The starting design is a 78-residue minibinder, mostly helical, set against endoribonuclease YbeY from Burkholderiales.

Target sequence: MATELSLSVQYGVADARLPRWRLRRWVQYALAGAAGDGHAGLAGAELGLRLVGLAEGRRLNREFRGRDYATNVLTFEYGTGPDGVARGDIVVCVPVLAREAREQRKTLLDHAAHLTVHGTLHALGYDHIKAGEARRMEALETAVLARMGIADPYLAA

Starting binder sequence: MKGLWRRLLGGRSAEDPSPEEADRLIDEAEAAVREYRRKKGVKFPVKEILSRAARELPEDEQAAVGRLIDERIKIRTS

Co-folded model of the target and the binder:
Amino acid sequence: MATELSLSVQYGVADARLPRWRLRRWVQYALAGAAGDGHAGLAGAELGLRLVGLAEGRRLNREFRGRDYATNVLTFEYGTGPDGVARGDIVVCVPVLAREAREQRKTLLDHAAHLTVHGTLHALGYDHIKAGEARRMEALETAVLARMGIADPYLAA
Amino acid sequence: MKGLWRRLLGGRSAEDPSPEEADRLIDEAEAAVREYRRKKGVKFPVKEILSRAARELPEDEQAAVGRLIDERIKIRTS
């Protein structure tokens, strides 16, 4: 059963490899994975996804995390309301994503899928700070990516 | 989002609300911001709009609202 998705995509920077339909597909796979893992009770998800460059990425990370550099993904978790709808904003910094893909010898698309799934799971309340939570979140990410034919991002870097 | 926090605070002081009152206040603020984004086509994160809207308040009220926002809205990275 599919979680109802309302996704708003905004391009602070444009990238022809990251059209709205592809981003939506990755988010939907993440939602389906989460539903199978224990979020089966969600009525829906209302998410914003914004693609940004280095300047905006740096500004947001400094403002909201106190770190003066652009990070790869920044997620705002607003929680699940009494209507059963989880809400969040996901910000992906495209230049950082592209650099990391090269460094990790991944295609841009595989790495973008991973970061989009990662941000979506964070918006749903998953965390990877503690070891048990990290194992659960990483296992779910790997399973979601495998269903799309994408290699395990946590194997041998 | 001119006047958002003044309306929601309703003349009350910057004193700490109960946890239930704080949750309702933040829920109302978030809903108002989402409506504003939809109507105006603004796509900035809800938390950014909430924080900027608080800048019109006196400094002590800004700090109090900031604490409520930060307690409720979690920020994650990779």
């Amino acid at each position: 059963m599919a979680t109802e998705l309302s996704l708003s995509v905004q391009y602070g920077v444009a990238d022809a490899r990251l059209p709205r339909w592809r981003l939506r597909r990755w988010v939907q796979y993440a939602l389906a994975g989460a539903a199978g893992d224990g979020h089966a009770g969600l009525a829906g998800a209302e998410l914003g996804l914004r693609l940004v460059g280095l300047a905006e990425g740096r500004r947001l990370n400094r403002e909201f995390r106190g770190r003066d550099y652009a990070t790869n993904v920044l997620t705002f978790e607003y929680g699940t309301g009494p209507d059963g709808v989880a809400r969040g904003d996901i910000v992906v910094c495209v230049p950082v994503l592209a650099r990391e893909a090269r460094e990790q010898r991944k295609t841009l698309l595989d790495h973008a899928a991973h970061l989009t799934v990662h941000g979506t799971l964070h918006a749903l309340g998953y965390d990877h700070i503690k070891a048990g939570e990290a194992r659960r979140m990483e296992a779910l990410e790997t399973a979601v990516l495998a269903r799309m034919g994408i290699a395990d991002p946590y194997l041998a870097a | 989002m001119k006047g958002l926090w003044r309306r929601l605070l309703g003349g009350r002081s910057a004193e700490d609300p109960s946890p239930e009152e704080a949750d309702r206040l933040i829920d109302e603020a978030e809903a108002a911001v989402r409506e504003y984004r939809r109507k105006k086509g603004v796509k900035f994160p809800v938390k950014e709009i909430l924080s900027r809207a608080a800048r019109e308040l006196p400094e002590d009220e800004q700090a109090a609202v900031g604490r409520l926002i930060d307690e409720r809205i979690k920020i994650r990275t990779s």

All structures and outcomes described here come from a model's predictions, not from experiments.

Two stretches of the binder make most of the contacts. Pro45 through Glu48, where a loop enters the third helix, lie against the target's aromatic Phe64, Phe76 and Tyr78. Near the C-terminus, Lys74 through Arg76 form a short strand whose backbone pairs with target Thr75 and Glu77. Around them, the binder's Arg37 and Glu48 form salt bridges with target Asp89 and Arg59, respectively.

Each mutant is built on, and compared with, the best binder so far, called the template. Changes are always in the binder.

## Mutant 1

Lysine in place of Pro45, methionine in place of Lys47 and glutamine in place of Thr77 are predicted to be severely damaging. In the template, Pro45 and Lys47 rest on target Phe76, while Thr77 ties down the tail with hydrogen bonds. Both stretches change at once and the mutant cannot be reliably placed, so the cause stays open.

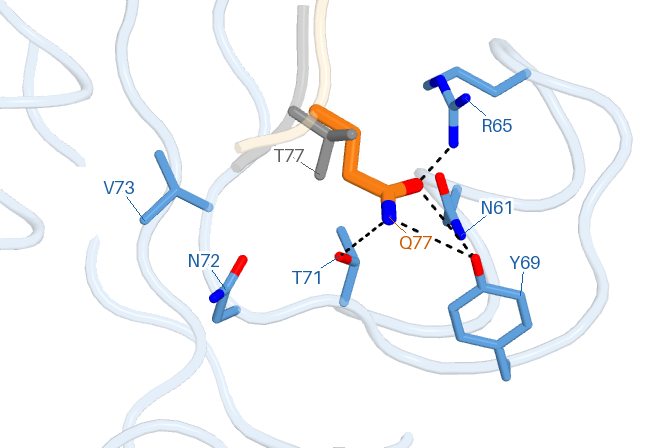
Glutamine in place of Thr77 near target Arg65, Thr71 and Val73, with the old side chain gray, the new one orange and target residues blue. Each close-up shows one of several predicted models, with close polar atoms joined by dashes; the description keeps to bonds found in a majority of the models.

## Mutant 2

With tryptophan in place of Pro45 and methionine in place of Val46, computed binding goes down sharply. The original pair fits against target Phe76, Tyr78 and Asp89. Larger side chains may crowd this surface, though no dependable complex emerges to show it.

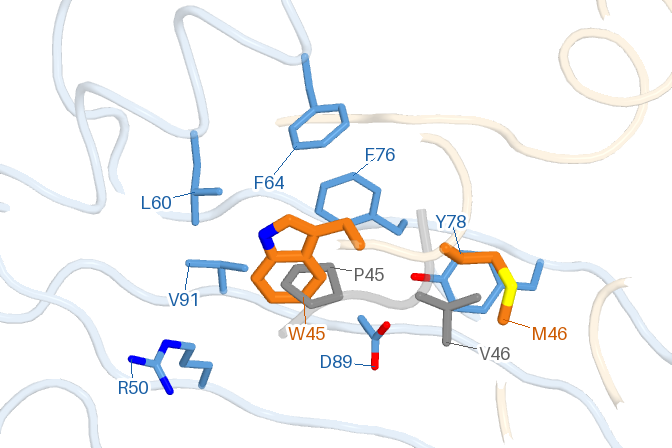
Tryptophan in place of Pro45 and methionine in place of Val46, near target Phe76, Tyr78 and Asp89.

## Mutant 3

Glutamine in place of Glu30, lysine in place of Arg37 and alanine in place of Ser78 are predicted to be tolerated, and the template stays. On the second helix, Gln30 settles against target Tyr78, but Lys37 loses the salt bridge to target Asp89. The terminal alanine gives up a hydrogen bond to target Asn72. These contacts may be minor, or gain and losses may cancel.

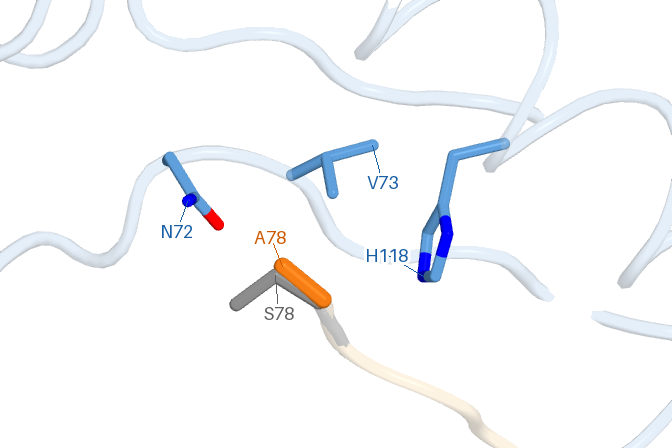
Alanine in place of Ser78, beside target Asn72, Val73 and His118.

## Mutant 4

Asparagine in place of Arg7 and valine in place of Thr77 leave computed binding about level, and neither is kept. Position 7, in the first helix, makes no lasting target contact. Valine has threonine's shape without its hydroxyl: it still rests on target Arg65 but loses hydrogen bonds to target Thr71, Val73 and His118, which seem dispensable here.

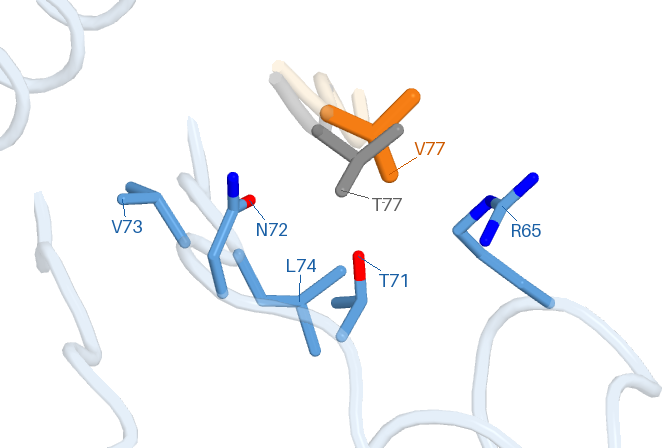
Valine in place of Thr77, among target Arg65, Thr71 and Val73.

## Mutant 5

This mutant carries glutamine in place of Phe44, alanine in place of Arg72 and leucine in place of Ile73. Computed binding goes far down, with no trustworthy placement on the target. Ile73 originally leans on target Tyr78, and the other two only graze the surface, so the contacts do not explain so large a loss.

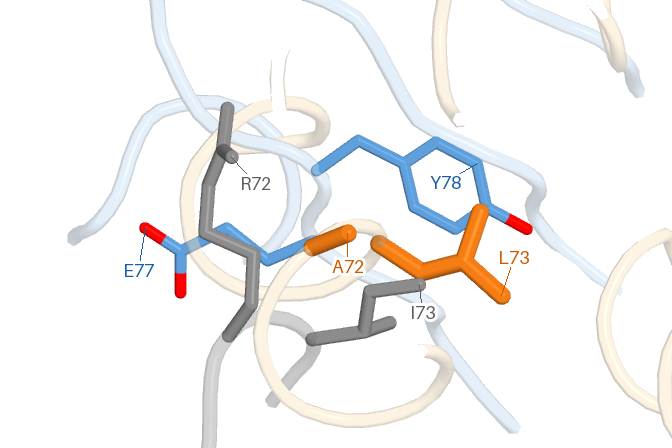
Leucine in place of Ile73 and alanine in place of Arg72, overlaid on the template's pose near target Glu77 and Tyr78.

## Mutant 6

Valine in place of Pro45, valine in place of Ile75 and lysine in place of Arg76 are predicted to be advantageous, making this the new template. Val45 keeps contact with target Phe76 and Asp89, and Val75 with target Phe64, Arg65 and Phe76. Lys76 preserves the salt bridges to target Glu77 and Asp127 and adds a hydrogen bond to the backbone of target Tyr126. That bond may help, but the three contributions cannot be separated.

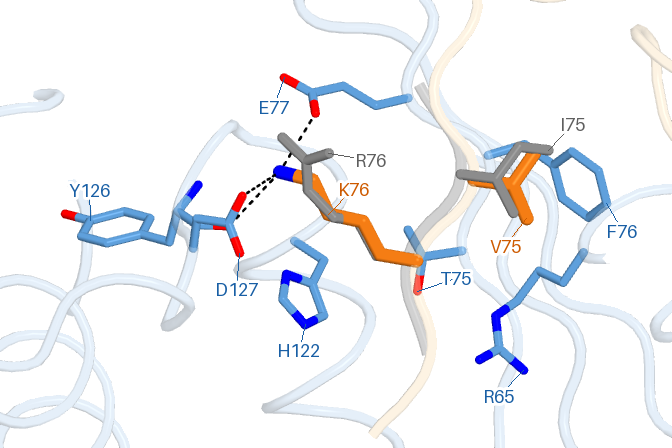
Lysine in place of Arg76 and valine in place of Ile75, with target Phe76, Glu77, Tyr126 and Asp127.

## Mutant 7

With phenylalanine in place of Ile26 and glutamate in place of Lys43, computed binding goes down. Phe26, on the second helix, newly brushes target Tyr78. In the loop, Glu43 trades a backbone hydrogen bond to target Arg50 for a salt bridge and touches target Gln10. These contacts look favorable and leave the loss unexplained.

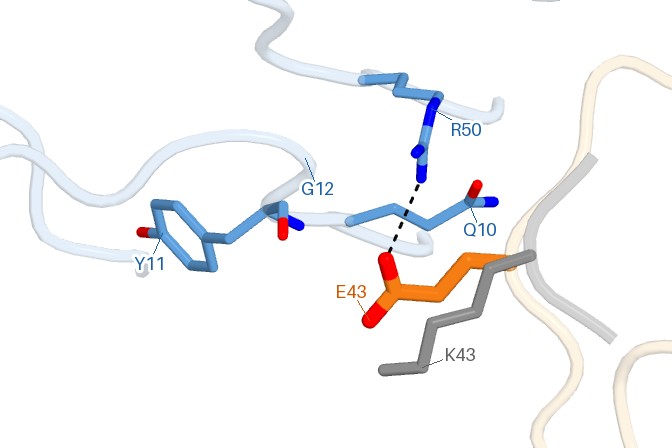
Glutamate in place of Lys43, near target Gln10 and Arg50.

## Mutant 8

Tryptophan in place of Val75 and phenylalanine in place of Lys76 are predicted to be highly damaging. Phe76 keeps the strand's backbone pairing but, being uncharged, forfeits the salt bridges. Trp75 loses contact with target Phe64, and the binder's Val46 and Thr77 shed hydrogen bonds. Lost charge and added bulk plausibly both contribute.

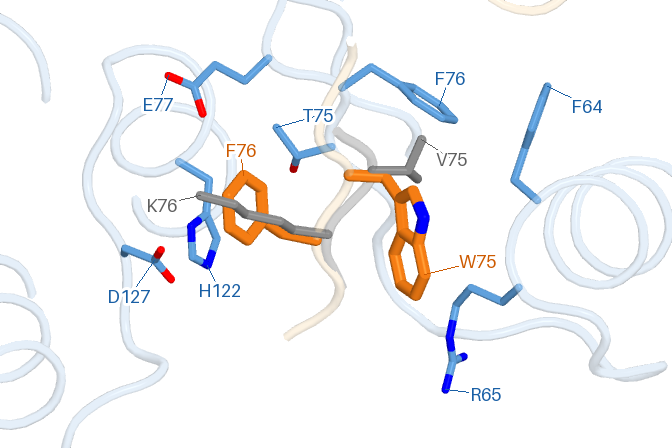
Tryptophan in place of Val75 and phenylalanine in place of Lys76, with target Phe64, Glu77 and Asp127.

## Mutant 9

Putting leucine in place of both Val45 and Val75 sends computed binding down. Leu45 additionally reaches target Leu60 and Val91, and Leu75 reaches target Leu74. However, the binder's Val46 loses its hydrogen bond to target Tyr78, and Thr77 those to target Thr71 and Val73. The longer side chains may buy hydrophobic contact at the cost of shifting the binder.

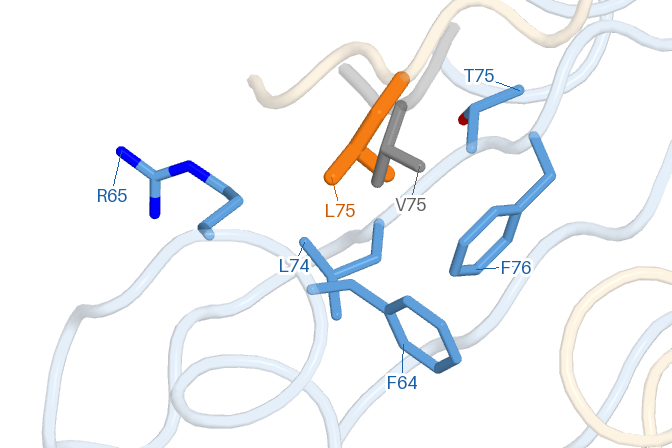
Leucine in place of Val75, among target Phe64, Leu74 and Phe76.

## Mutant 10

Methionine in place of Val45, together with valine in place of Thr77, is predicted to be damaging. Met45 extends to target Arg50 and Val91, while the binder's Lys43 loses its hydrogen bond to that arginine. Val77 again lacks threonine's side-chain hydrogen bonds. Because mutant 4 tolerates that, suspicion falls on methionine, although the templates differ.

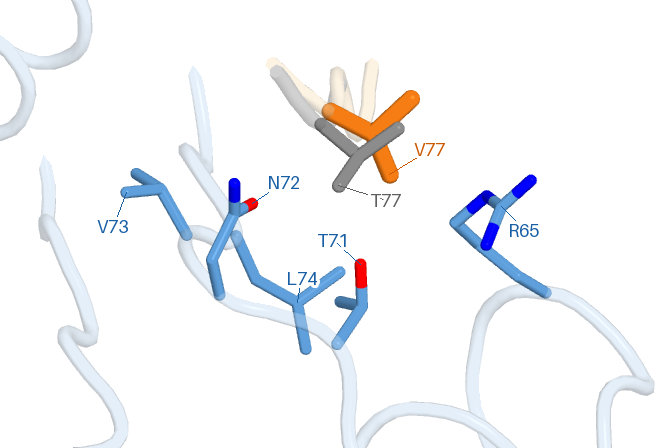
Valine in place of Thr77, near target Arg65, Thr71 and Asn72.

## Mutant 11

With proline in place of Lys47 and alanine in place of Ile49, computed binding goes down steeply, and the binder's position becomes uncertain. Lys47 lies on target Phe64 and Phe76, its backbone bonding to target Tyr78. Proline lacks an amide hydrogen and could disrupt that bond or the third helix. Ile49 has no persistent target contact but may support the fold.

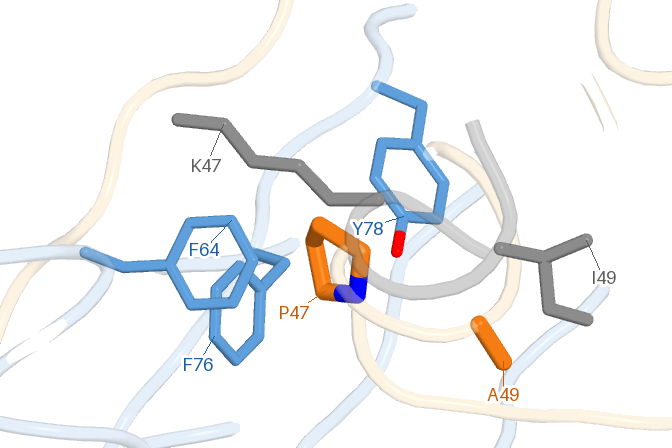
Proline in place of Lys47 and alanine in place of Ile49, with target Phe64, Phe76 and Tyr78.

## Mutant 12

Tryptophan in place of Glu48 and leucine in place of Lys76 are predicted to be very damaging, leaving no convincing complex. Glu48 pairs with target Arg59, and Lys76 with target Glu77 and Asp127. Neither hydrophobic replacement can form such salt bridges, which may loosen both stretches together.

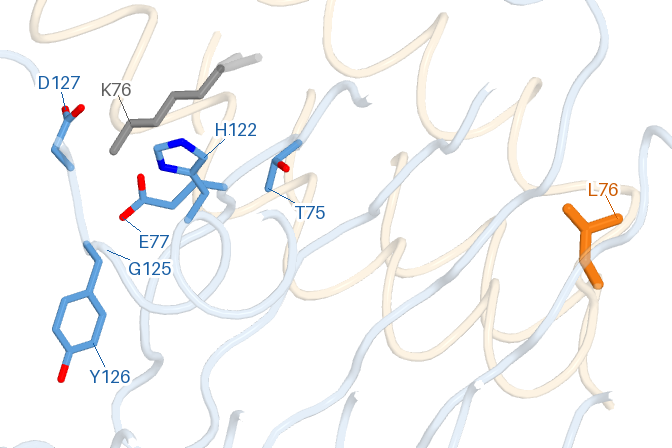
Leucine in place of Lys76, overlaid on the template's pose near target Glu77 and Asp127.

## Mutant 13

Here histidine stands in place of Asp27, valine in place of Glu30 and glutamate in place of Lys43. Computed binding goes up, and all three enter the template. His27 gives the second helix a new contact with target Pro82, Val30 stays against target Tyr78, and Glu43 again pairs with target Arg50. The binder's Arg34 also gains a salt bridge to target Glu46, and its Phe44 a backbone hydrogen bond to target Gln10. Since Glu43 also appears in mutant 7, the accompanying changes probably decide the difference.

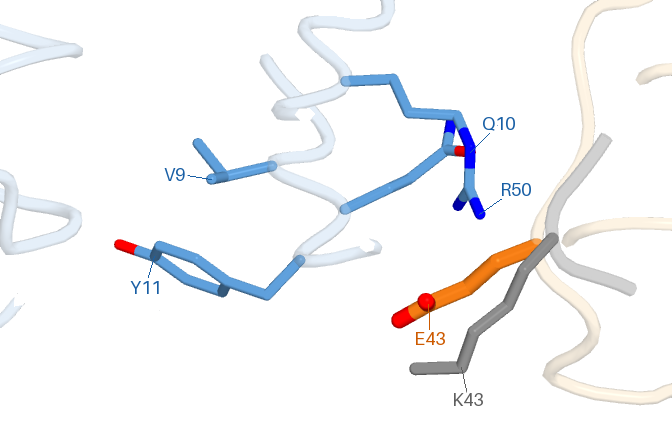
Glutamate in place of Lys43, beside target Gln10, Tyr11 and Arg50.

## Mutant 14

Leucine in place of Pro17 and glycine in place of Phe44 are predicted to be advantageous, and both are carried forward. Loop position 17 has no regular target contact before or after, and Gly44 retains the backbone bond to target Gln10. Glycine's flexibility might relax its loop, but the contacts offer no explanation.

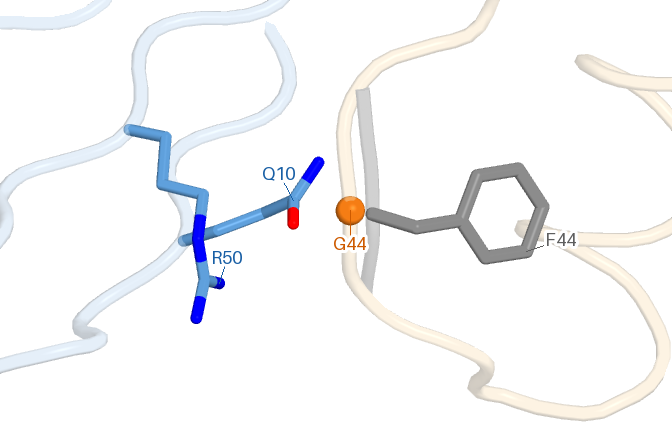
Glycine in place of Phe44, near target Gln10 and Arg50.

## Mutant 15

Arginine in place of Val45, histidine in place of Arg55 and methionine in place of Val75 drive computed binding far down. Arginine might be expected to pair with target Asp89, yet it loses that contact, and neighboring Gly44 releases target Gln10. Met75 leaves target Arg65, while His55 gives up only a glancing contact with target Glu63. Long side chains again seem ill suited to 45 and 75.

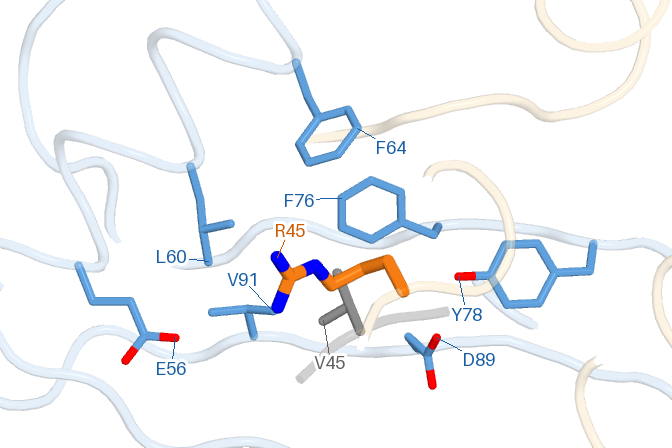
Arginine in place of Val45, among target Leu60, Phe76 and Asp89.

## Mutant 16

With alanine in place of Glu28 and valine in place of Ile73, computed binding is essentially unchanged, so the template stands. Position 28, on the second helix, does not engage the target. The smaller valine still reaches target Tyr78, suggesting that isoleucine's extra carbon adds little.

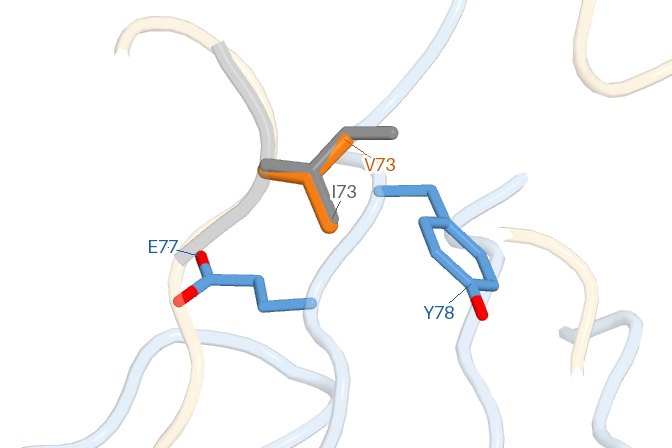
Valine in place of Ile73, beside target Glu77 and Tyr78.

## Mutant 17

Serine in place of Arg34, leucine in place of Ile73 and arginine in place of Lys76 are predicted to be damaging. Ser34 loses the salt bridge to target Glu46. Arg76 keeps its charge pairs but not the bond to target Tyr126, and the binder's Thr77 loses backbone bonds to target His118 and His122. Leu73 adds contact with target Phe64 and Phe76, apparently without compensating.

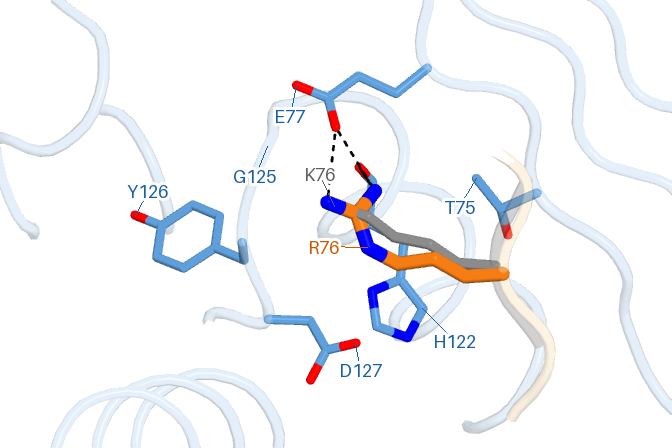
Arginine in place of Lys76, with target Glu77, His122, Tyr126 and Asp127.

## The resulting design

The best design is mutant 14, with predicted binding far above the start. It carries Leu17, His27, Val30, Glu43, Gly44, Val45, Val75 and Lys76.

Final binder sequence: MKGLWRRLLGGRSAEDLSPEEADRLIHEAVAAVREYRRKKGVEGVVKEILSRAARELPEDEQAAVGRLIDERIKVKTS

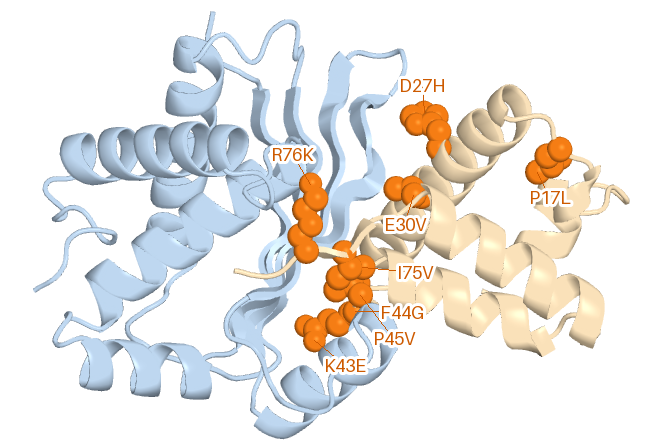
The whole final complex, with the target pale blue, the binder pale orange and side chains that differ from the start as orange spheres.

The predictions favor a binder anchored by residues 45 to 48 on the target's aromatic patch and by strand pairing at 74 to 76. Because changes always come in groups, preferences at single positions are inferences. Compact valines suit 45 and 75. Position 76 appears to need a positive charge for target Glu77 and Asp127, preferably lysine, which also reaches the backbone of target Tyr126. Val46 and Lys47 supply packing and backbone hydrogen bonds, and Glu48 meets target Arg59.

Around this core, the favored combination places His27 on target Pro82 and Val30 on target Tyr78, with glycine at 44 and with Arg34 and Glu43 opposite target Glu46 and Arg50. Conservative changes can be tolerated at 37, 73, 77 and 78, though both mutants with leucine at 73 fare poorly. The predictions argue against long or bulky side chains at 45 and 75, hydrophobic residues at 76 and probably 48, proline at 47, and extra packing that costs existing hydrogen bonds.